# Side-chain swaps in a minibinder against cytochrome c

The binder covers a largely helical surface of cytochrome c from Oceanospirillaceae, where methionine, cysteine and aromatic side chains lie among many lysines and a few acidic residues.

Target sequence: MKHLAKLLVSGAVAASVASTVYAAEPFEEQIKARQGFYQVVKFNMETLGDMVKGKRDYDPVTAEAAAKNIYSLSTLNNSMLWPKGSDSSAADTHAKAEIWSNFADVKQKHKAWNQAAEKLAANAGKGMGEMKASFGPVGKSCKSCHDDYKTK

Starting binder, 65 residues: VIPLFDDNTREGRKMRLLLEIGVVLAEIEEVKNDPEYANSPEGKARLAELYAKLEELIRKQSALD

This is the structural model for those sequences.
């Protein structure tokens, strides 16, 4: 209807165009699943970030819970969500193909995130200062991977 | 696997700024963990620069709220 009506104005057979429109996108389920994983990471990061910037009062119970969630997420085996070829050249994602050709570096950066997240989980509930000090390396590790393996 | 987000959305830009805030917080902690440097004139100037950068990043990120 919306896009099919546009194609009908050009004189194309609507049925053949409709069949083309329904073709499955490559890696759609895997990309949706890892985007969902990312959204949960992001939510917990933003919970702590709101305390850092003073939008939310520091609460040690909430800070510890968010930090433990980030650490737990960093321990998940998500390899099934990253099939080779599910990068931005073949799918609607910001992931670079270089992830698969530089896998040792990607694993090193993931280990850095996991280690920083463990320290954040151990320290976030001890006070605002301890939460800020341990949050920094988590943000740094995430940015390191973004800079190397994410398209704009 | 390392999380990735879309810089072309408001939520993605907010997250990028939060990661930059994290980098500055890590740099501040590194300076503080070297008390001899932190108390030197050079270290004090570096901390002032980092705190100013932190405040600017927080302002930018909060403008997207």
């Amino acid at each position: 209807m919306k896009h099919l009506a546009k194609l009908l104005v050009s004189g194309a057979v609507a049925a053949s165009v409709a069949s083309t429109v329904y073709a499955a996108e490559p890696f759609e389920e895997q990309i949706k699943a890892r985007q969902g994983f990312y959204q949960v990471v992001k939510f917990n990061m933003e919970t702590l970030g709101d305390m850092v910037k003073g939008k939310r009062d520091y609460d040690p119970v909430t800070a510890e819970a968010a930090a433990k969630n980030i650490y737990s997420l960093s321990t998940l085996n998500n390899s099934m969500l990253w099939p080779k070829g599910s990068d931005s050249s073949a799918a609607d994602t910001h992931a670079k193909a270089e992830i698969w050709s530089n896998f040792a570096d990607v694993k090193q950066k993931h280990k850095a995130w996991n280690q920083a997240a463990e320290k954040l989980a151990a320290n976030a509930g001890k006070g605002m200062g301890e939460m800020k000090a341990s949050f920094g390396p988590v943000g740094k590790s995430c940015k390191s991977c973004h800079d190397d393996y994410k398209t704009k | 696997v390392i999380p990735l987000f879309d810089d072309n959305t408001r939520e993605g830009r907010k997250m990028r700024l939060l990661l930059e805030i994290g980098v500055v917080l890590a740099e501040i902690e590194e300076v503080k963990n070297d008390p001899e440097y932190a108390n030197s004139p050079e270290g004090k100037a570096r901390l002032a620069e980092l705190y100013a950068k932190l405040e600017e990043l927080i302002r930018k990120q909060s403008a997207l709220d």

The binder's N-terminal loop lies along target Tyr38, His94, His146 and Lys150. Its first helix crosses target Met45, Phe135 and Lys143, while its third helix and tail reach target Lys53 and Lys55.

All structures and binding effects here come from computation, not experiment. Every swap is on the binder, and each design is compared with the baseline, the best design so far.

## Asp7 to Pro

Proline at position 7 is predicted to destabilize the complex. Asp7, in the N-terminal loop, forms a salt bridge with target Lys150. Proline removes the charge and restricts the backbone, and either could matter, but the variant cannot be placed reliably.

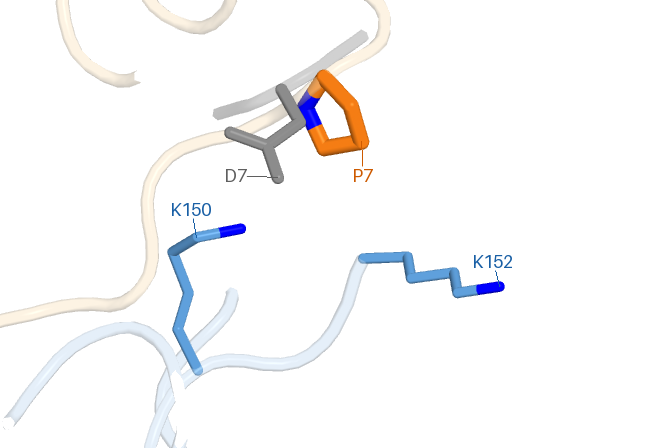
Asp7 to Pro overlaid on the baseline pose near target Lys150 and Lys152, with the old side chain gray, the new one orange and target residues blue. In every panel, a dashed line is a polar contact in that particular model; some don't hold up in repeat predictions, and the text doesn't count them.

## Leu4 to Met, Asp7 to Pro

Pairing Met4 with Pro7 gives a large predicted loss. Leu4 rests against target Ala95, His146 and Lys150. Flexible methionine may fill that space less well, compounding the cost of proline, although the new contacts are uncertain.

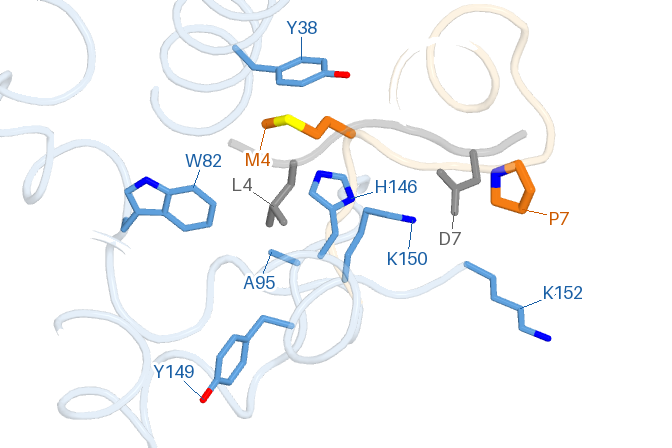
Leu4 to Met and Asp7 to Pro on the baseline pose, with target Ala95, His146 and Lys150.

## Ser62 to Trp, Asp65 to Gln

The design with Trp62 and Gln65 ranks far lower. Ser62, in helix 3, only grazes target Lys53, whereas terminal Asp65 makes salt bridges to target Lys53 and Lys55. Neutral glutamine cannot keep those bridges, but no dependable pose shows which swap matters.

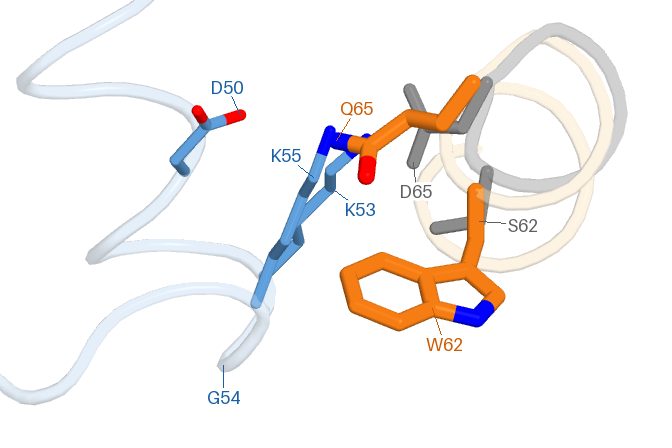
Ser62 to Trp and Asp65 to Gln overlaid near target Asp50, Lys53 and Lys55.

## Ser62 to Trp

With Trp62 alone, predicted binding is again much weaker, so the loss does not require removing Asp65. The indole may be too bulky beside target Lys53, though the model is too uncertain to show a clash.

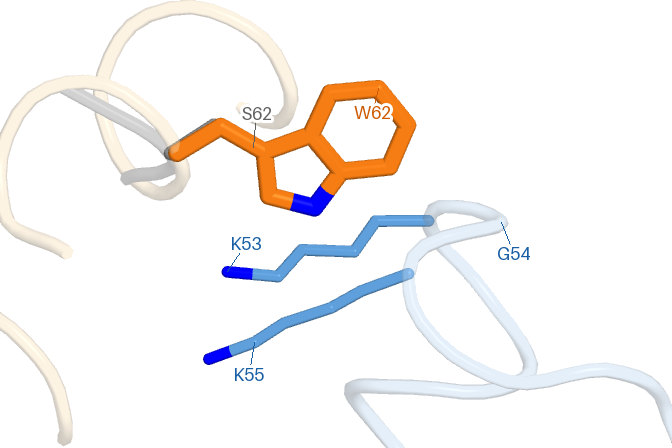
Ser62 to Trp overlaid beside target Lys53, Gly54 and Lys55.

## Leu4 to Ile

Isoleucine at position 4 is predicted to stabilize the complex. The side chain leaves target Ala95, His146 and Lys150 and settles against target Tyr38. Isoleucine keeps leucine's size and hydrophobicity but branches nearer the backbone, which may favor a different loop shape. Ile4 enters the baseline.

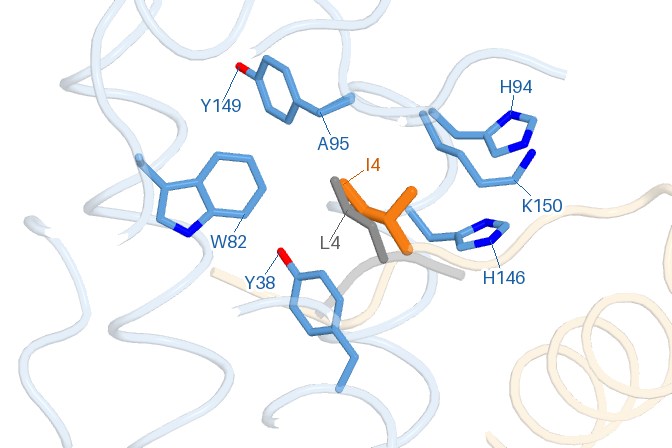
Leu4 to Ile among target Tyr38, Ala95, His146 and Lys150.

## Phe5 to Tyr, Asp6 to Val

Tyr5 with Val6 makes a much poorer predicted binder. In the baseline loop, Phe5 brushes target His146 and Lys150, and Asp6 lies against target His94. Valine may suit that polar neighbor badly, but the swaps are not separated and their contacts are unresolved.

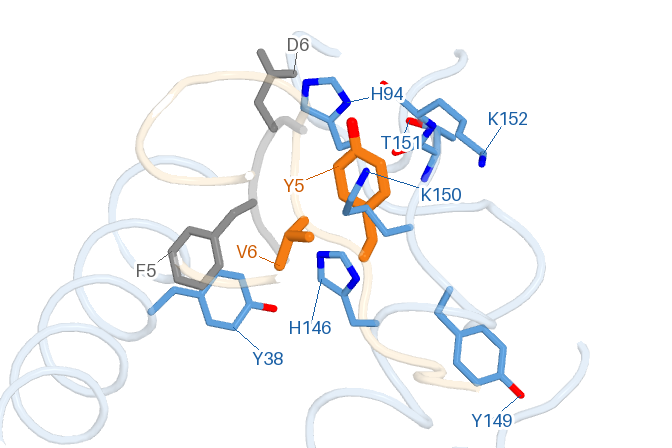
Phe5 to Tyr and Asp6 to Val overlaid near target His94, His146 and Lys150.

## Asp6 to Tyr, Asp7 to Gln

Introducing Tyr6 and Gln7 brings a large predicted loss. The original aspartates meet target His94 and Lys150, respectively. No trustworthy pose emerges, but removing both negative charges plausibly loosens the loop from this lysine-bearing edge.

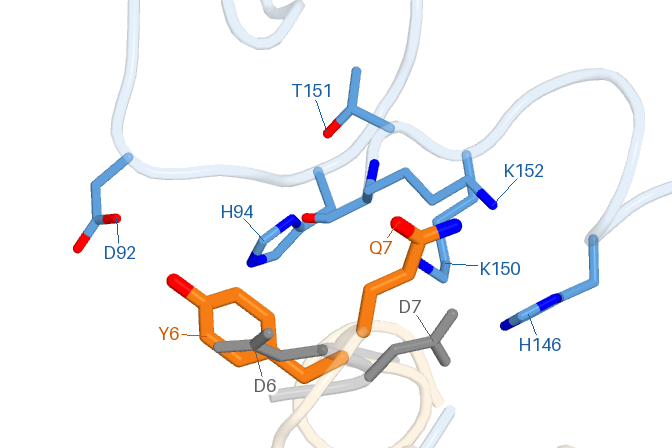
Asp6 to Tyr and Asp7 to Gln on the baseline pose, with target His94 and Lys150.

## Val1 to Tyr, Ile21 to Tyr

With tyrosines at positions 1 and 21, the design ranks far lower. Terminal Val1 skims target Tyr38, His110, Trp113 and Cys145, while Ile21 in helix 1 just reaches target Val52. These faint contacts do not explain the drop, and the rings' placement is unknown.

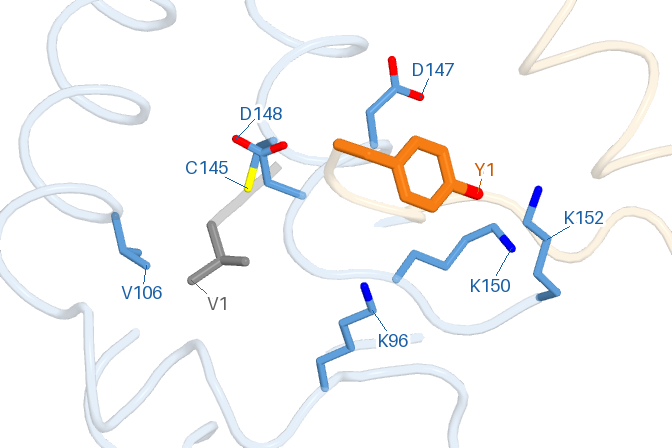
Val1 to Tyr overlaid near target Val106, Cys145 and Asp148.

## Glu11 to Asp, Leu18 to Phe

Asp11 and Phe18, both in helix 1, are predicted to destabilize the complex greatly. Glu11 forms a salt bridge with target Lys42, and Leu18 nestles among target Met45, Glu46, Gly49 and Phe135. The shorter acid may not reach, or the ring may not fit; there is no reliable structure to decide.

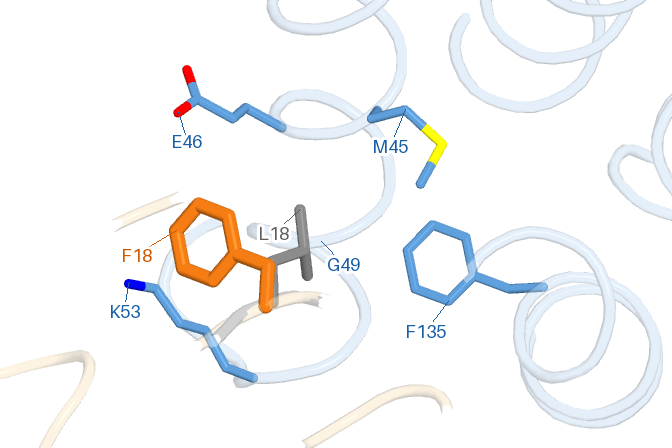
Leu18 to Phe overlaid among target Met45, Glu46, Gly49 and Phe135.

## Gln61 to His

Histidine at position 61 makes predicted binding much weaker. Gln61, in helix 3, lies against target Lys53 and hydrogen-bonds to it. Histidine can also accept a hydrogen bond, and with its placement uncertain, the contacts leave this loss unexplained.

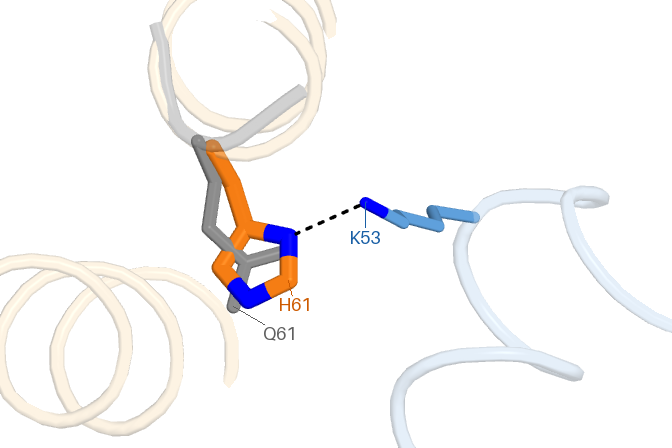
Gln61 to His beside target Lys53.

## Asp6 to Asn, Asp7 to Gly

The combination of Asn6 and Gly7 ranks far lower. Position 6 retains only a glancing contact with target His94, and position 7 loses its salt bridge to target Lys150. Binder Arg16 also loses its bridge to target Asp147, suggesting that the disturbance spreads from the loop to helix 1.

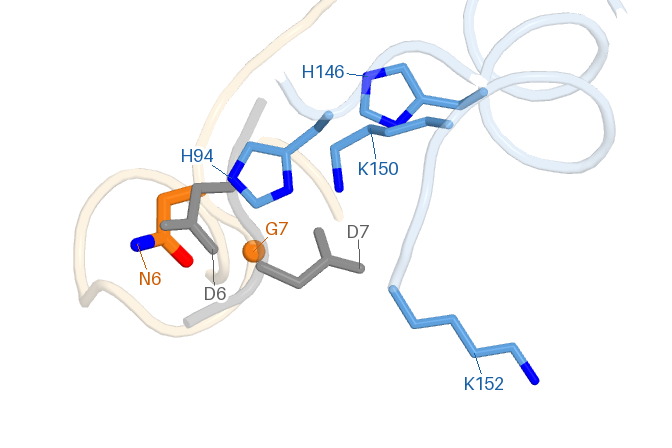
Asp6 to Asn and Asp7 to Gly with target His94 and Lys150.

## Phe5 to Asp, Gln61 to Trp

A large predicted loss follows from Asp5 with Trp61. One swap removes a ring near target His146; the other replaces the amide bonded to target Lys53 with a bulky indole. Either could be responsible, and the new contacts cannot be assigned.

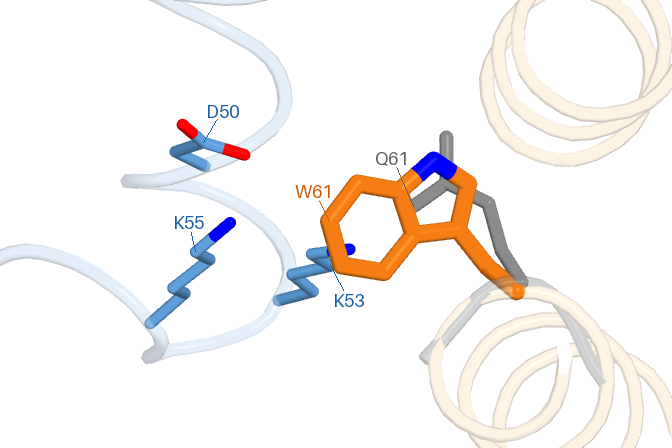
Gln61 to Trp overlaid near target Asp50, Lys53 and Lys55.

## Met15 to Phe, Gln61 to His

Phe15 with His61 makes a better predicted binder. In helix 1, Phe15 keeps methionine's contacts with target Lys42 and Met45. His61 preserves the packing and hydrogen bond with target Lys53 and adds a hydrogen bond to target Glu46. Elsewhere, binder Phe5 gains contact with target Gln39, and binder Leu18 leaves target Gly49. Binder Lys14 and Asp65 approach like charges on target Lys53 and Asp50.

His61 alone ranks far lower on the same baseline, so Phe15 makes the difference in this pairing, perhaps because its rigid ring steadies the helix. Phe15 alone is untested. Both swaps join the baseline.

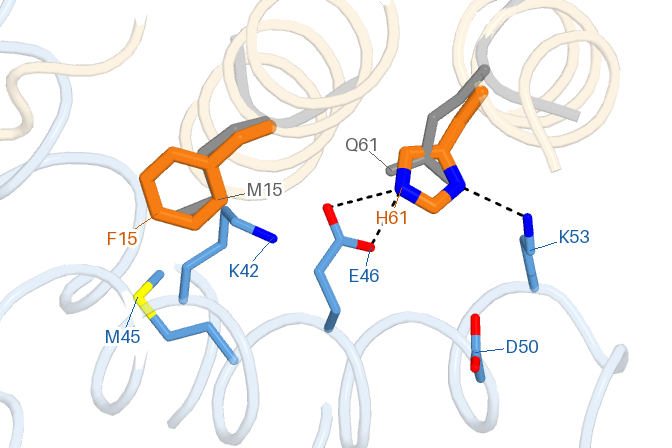
Met15 to Phe and Gln61 to His with target Lys42, Met45, Glu46 and Lys53.

## Asp7 to Gly

Predicted binding is weaker with glycine at position 7. The salt bridge to target Lys150 and the packing against target Lys152 disappear. Binder Val1 and Pro3 gain backbone hydrogen bonds to target Tyr38 and His146, respectively, but these apparently do not repay the lost charge or added flexibility.

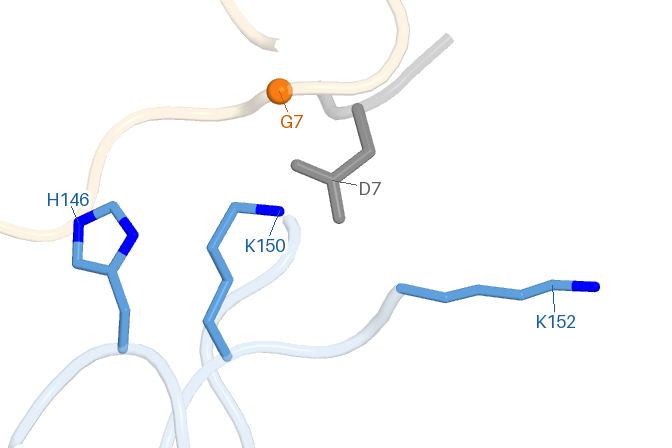
Asp7 to Gly near target His146, Lys150 and Lys152.

## Ile4 to Tyr, Leu18 to Phe

Together, Tyr4 and Phe18 rank far lower. Baseline Ile4 sits against target Arg34, Gln35 and Tyr38, and Leu18 against target Met45, Glu46 and Phe135. One or both sites may lack room for a ring, though the variant has no credible pose to confirm it.

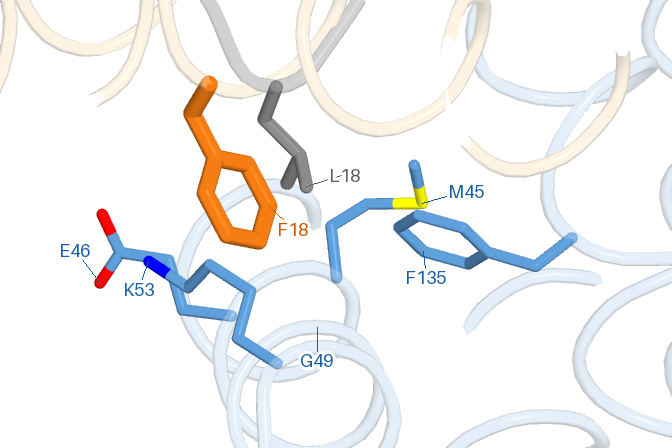
Leu18 to Phe with target Met45, Glu46 and Phe135.

## Arg16 to Glu, Ala45 to Lys

Glu16 with Lys45 yields a predicted gain. Arg16, in helix 1, bridges to target Asp147 but sits near the like charge of target Lys143. Glu16 keeps the hydrogen bond to target His146 and pairs with target Lys150, which binder Asp7 releases. Binder Pro3 and Ile4 gain packing against target Cys145 and His146, and binder Lys14 no longer crowds target Lys53.

Position 45, in helix 3, has no lasting target contact before or after. Better charge matching at position 16 is therefore the likelier cause, although neither swap is tested alone. Both are kept.

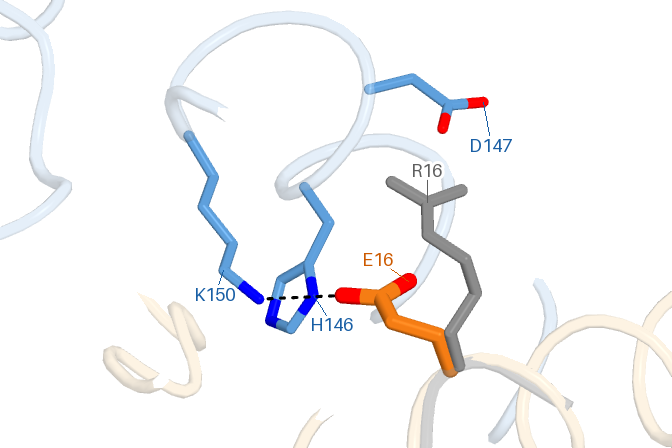
Arg16 to Glu with target His146, Asp147 and Lys150.

## The resulting binder

The best design carries Leu4 to Ile, Met15 to Phe, Arg16 to Glu, Ala45 to Lys and Gln61 to His. It ranks far higher than the start, and its interface is predicted with confidence.

Final sequence: VIPIFDDNTREGRKFELLLEIGVVLAEIEEVKNDPEYANSPEGKKRLAELYAKLEELIRKHSALD

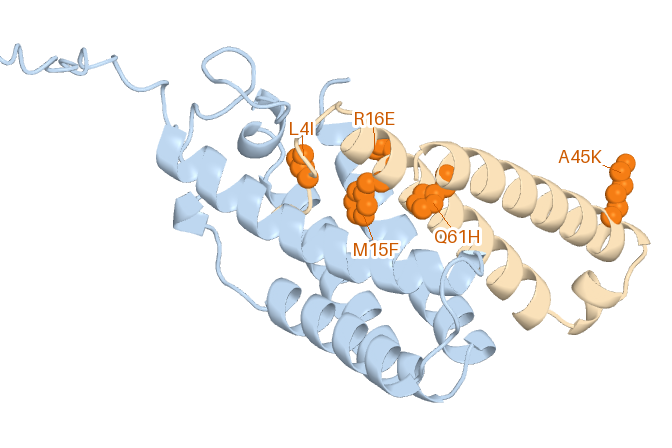
The final complex, with the target pale blue, the binder pale orange and side chains that differ from the start as orange spheres.

## What this target wants from a binder

In the N-terminal loop, the predictions favor compact hydrophobic side chains followed by acids. Binder Ile2, Pro3 and Ile4 gather around target Cys145 and nearby aromatic residues, while binder Asp6 hydrogen-bonds to target Gln35, Thr93 and the backbone of His94. Every design that replaces Asp6 or Asp7 ranks lower, although only Asp7 is changed alone.

Along helix 1, they favor a hydrophobic face bordered by negative charge. Binder Phe15 and Leu18 cover target Met45, and binder Leu19 and Val23 lie against target Lys143. Binder Glu11, Glu16 and Glu30 pair with target Lys42, Lys150 and Lys140, respectively.

At the C-terminal end, they favor polar partners for target Lys53 and Lys55: a small Ser62, an acidic Asp65 and a hydrogen-bonding residue at 61, where histidine ranks well only alongside Phe15.

The predictions argue against tryptophan at 62 and proline or glycine at 7. Designs with tyrosine at 1, 4, 5, 6 or 21, phenylalanine at 18 or tryptophan at 61 also rank far lower, but each carries a second swap, so those warnings are less certain.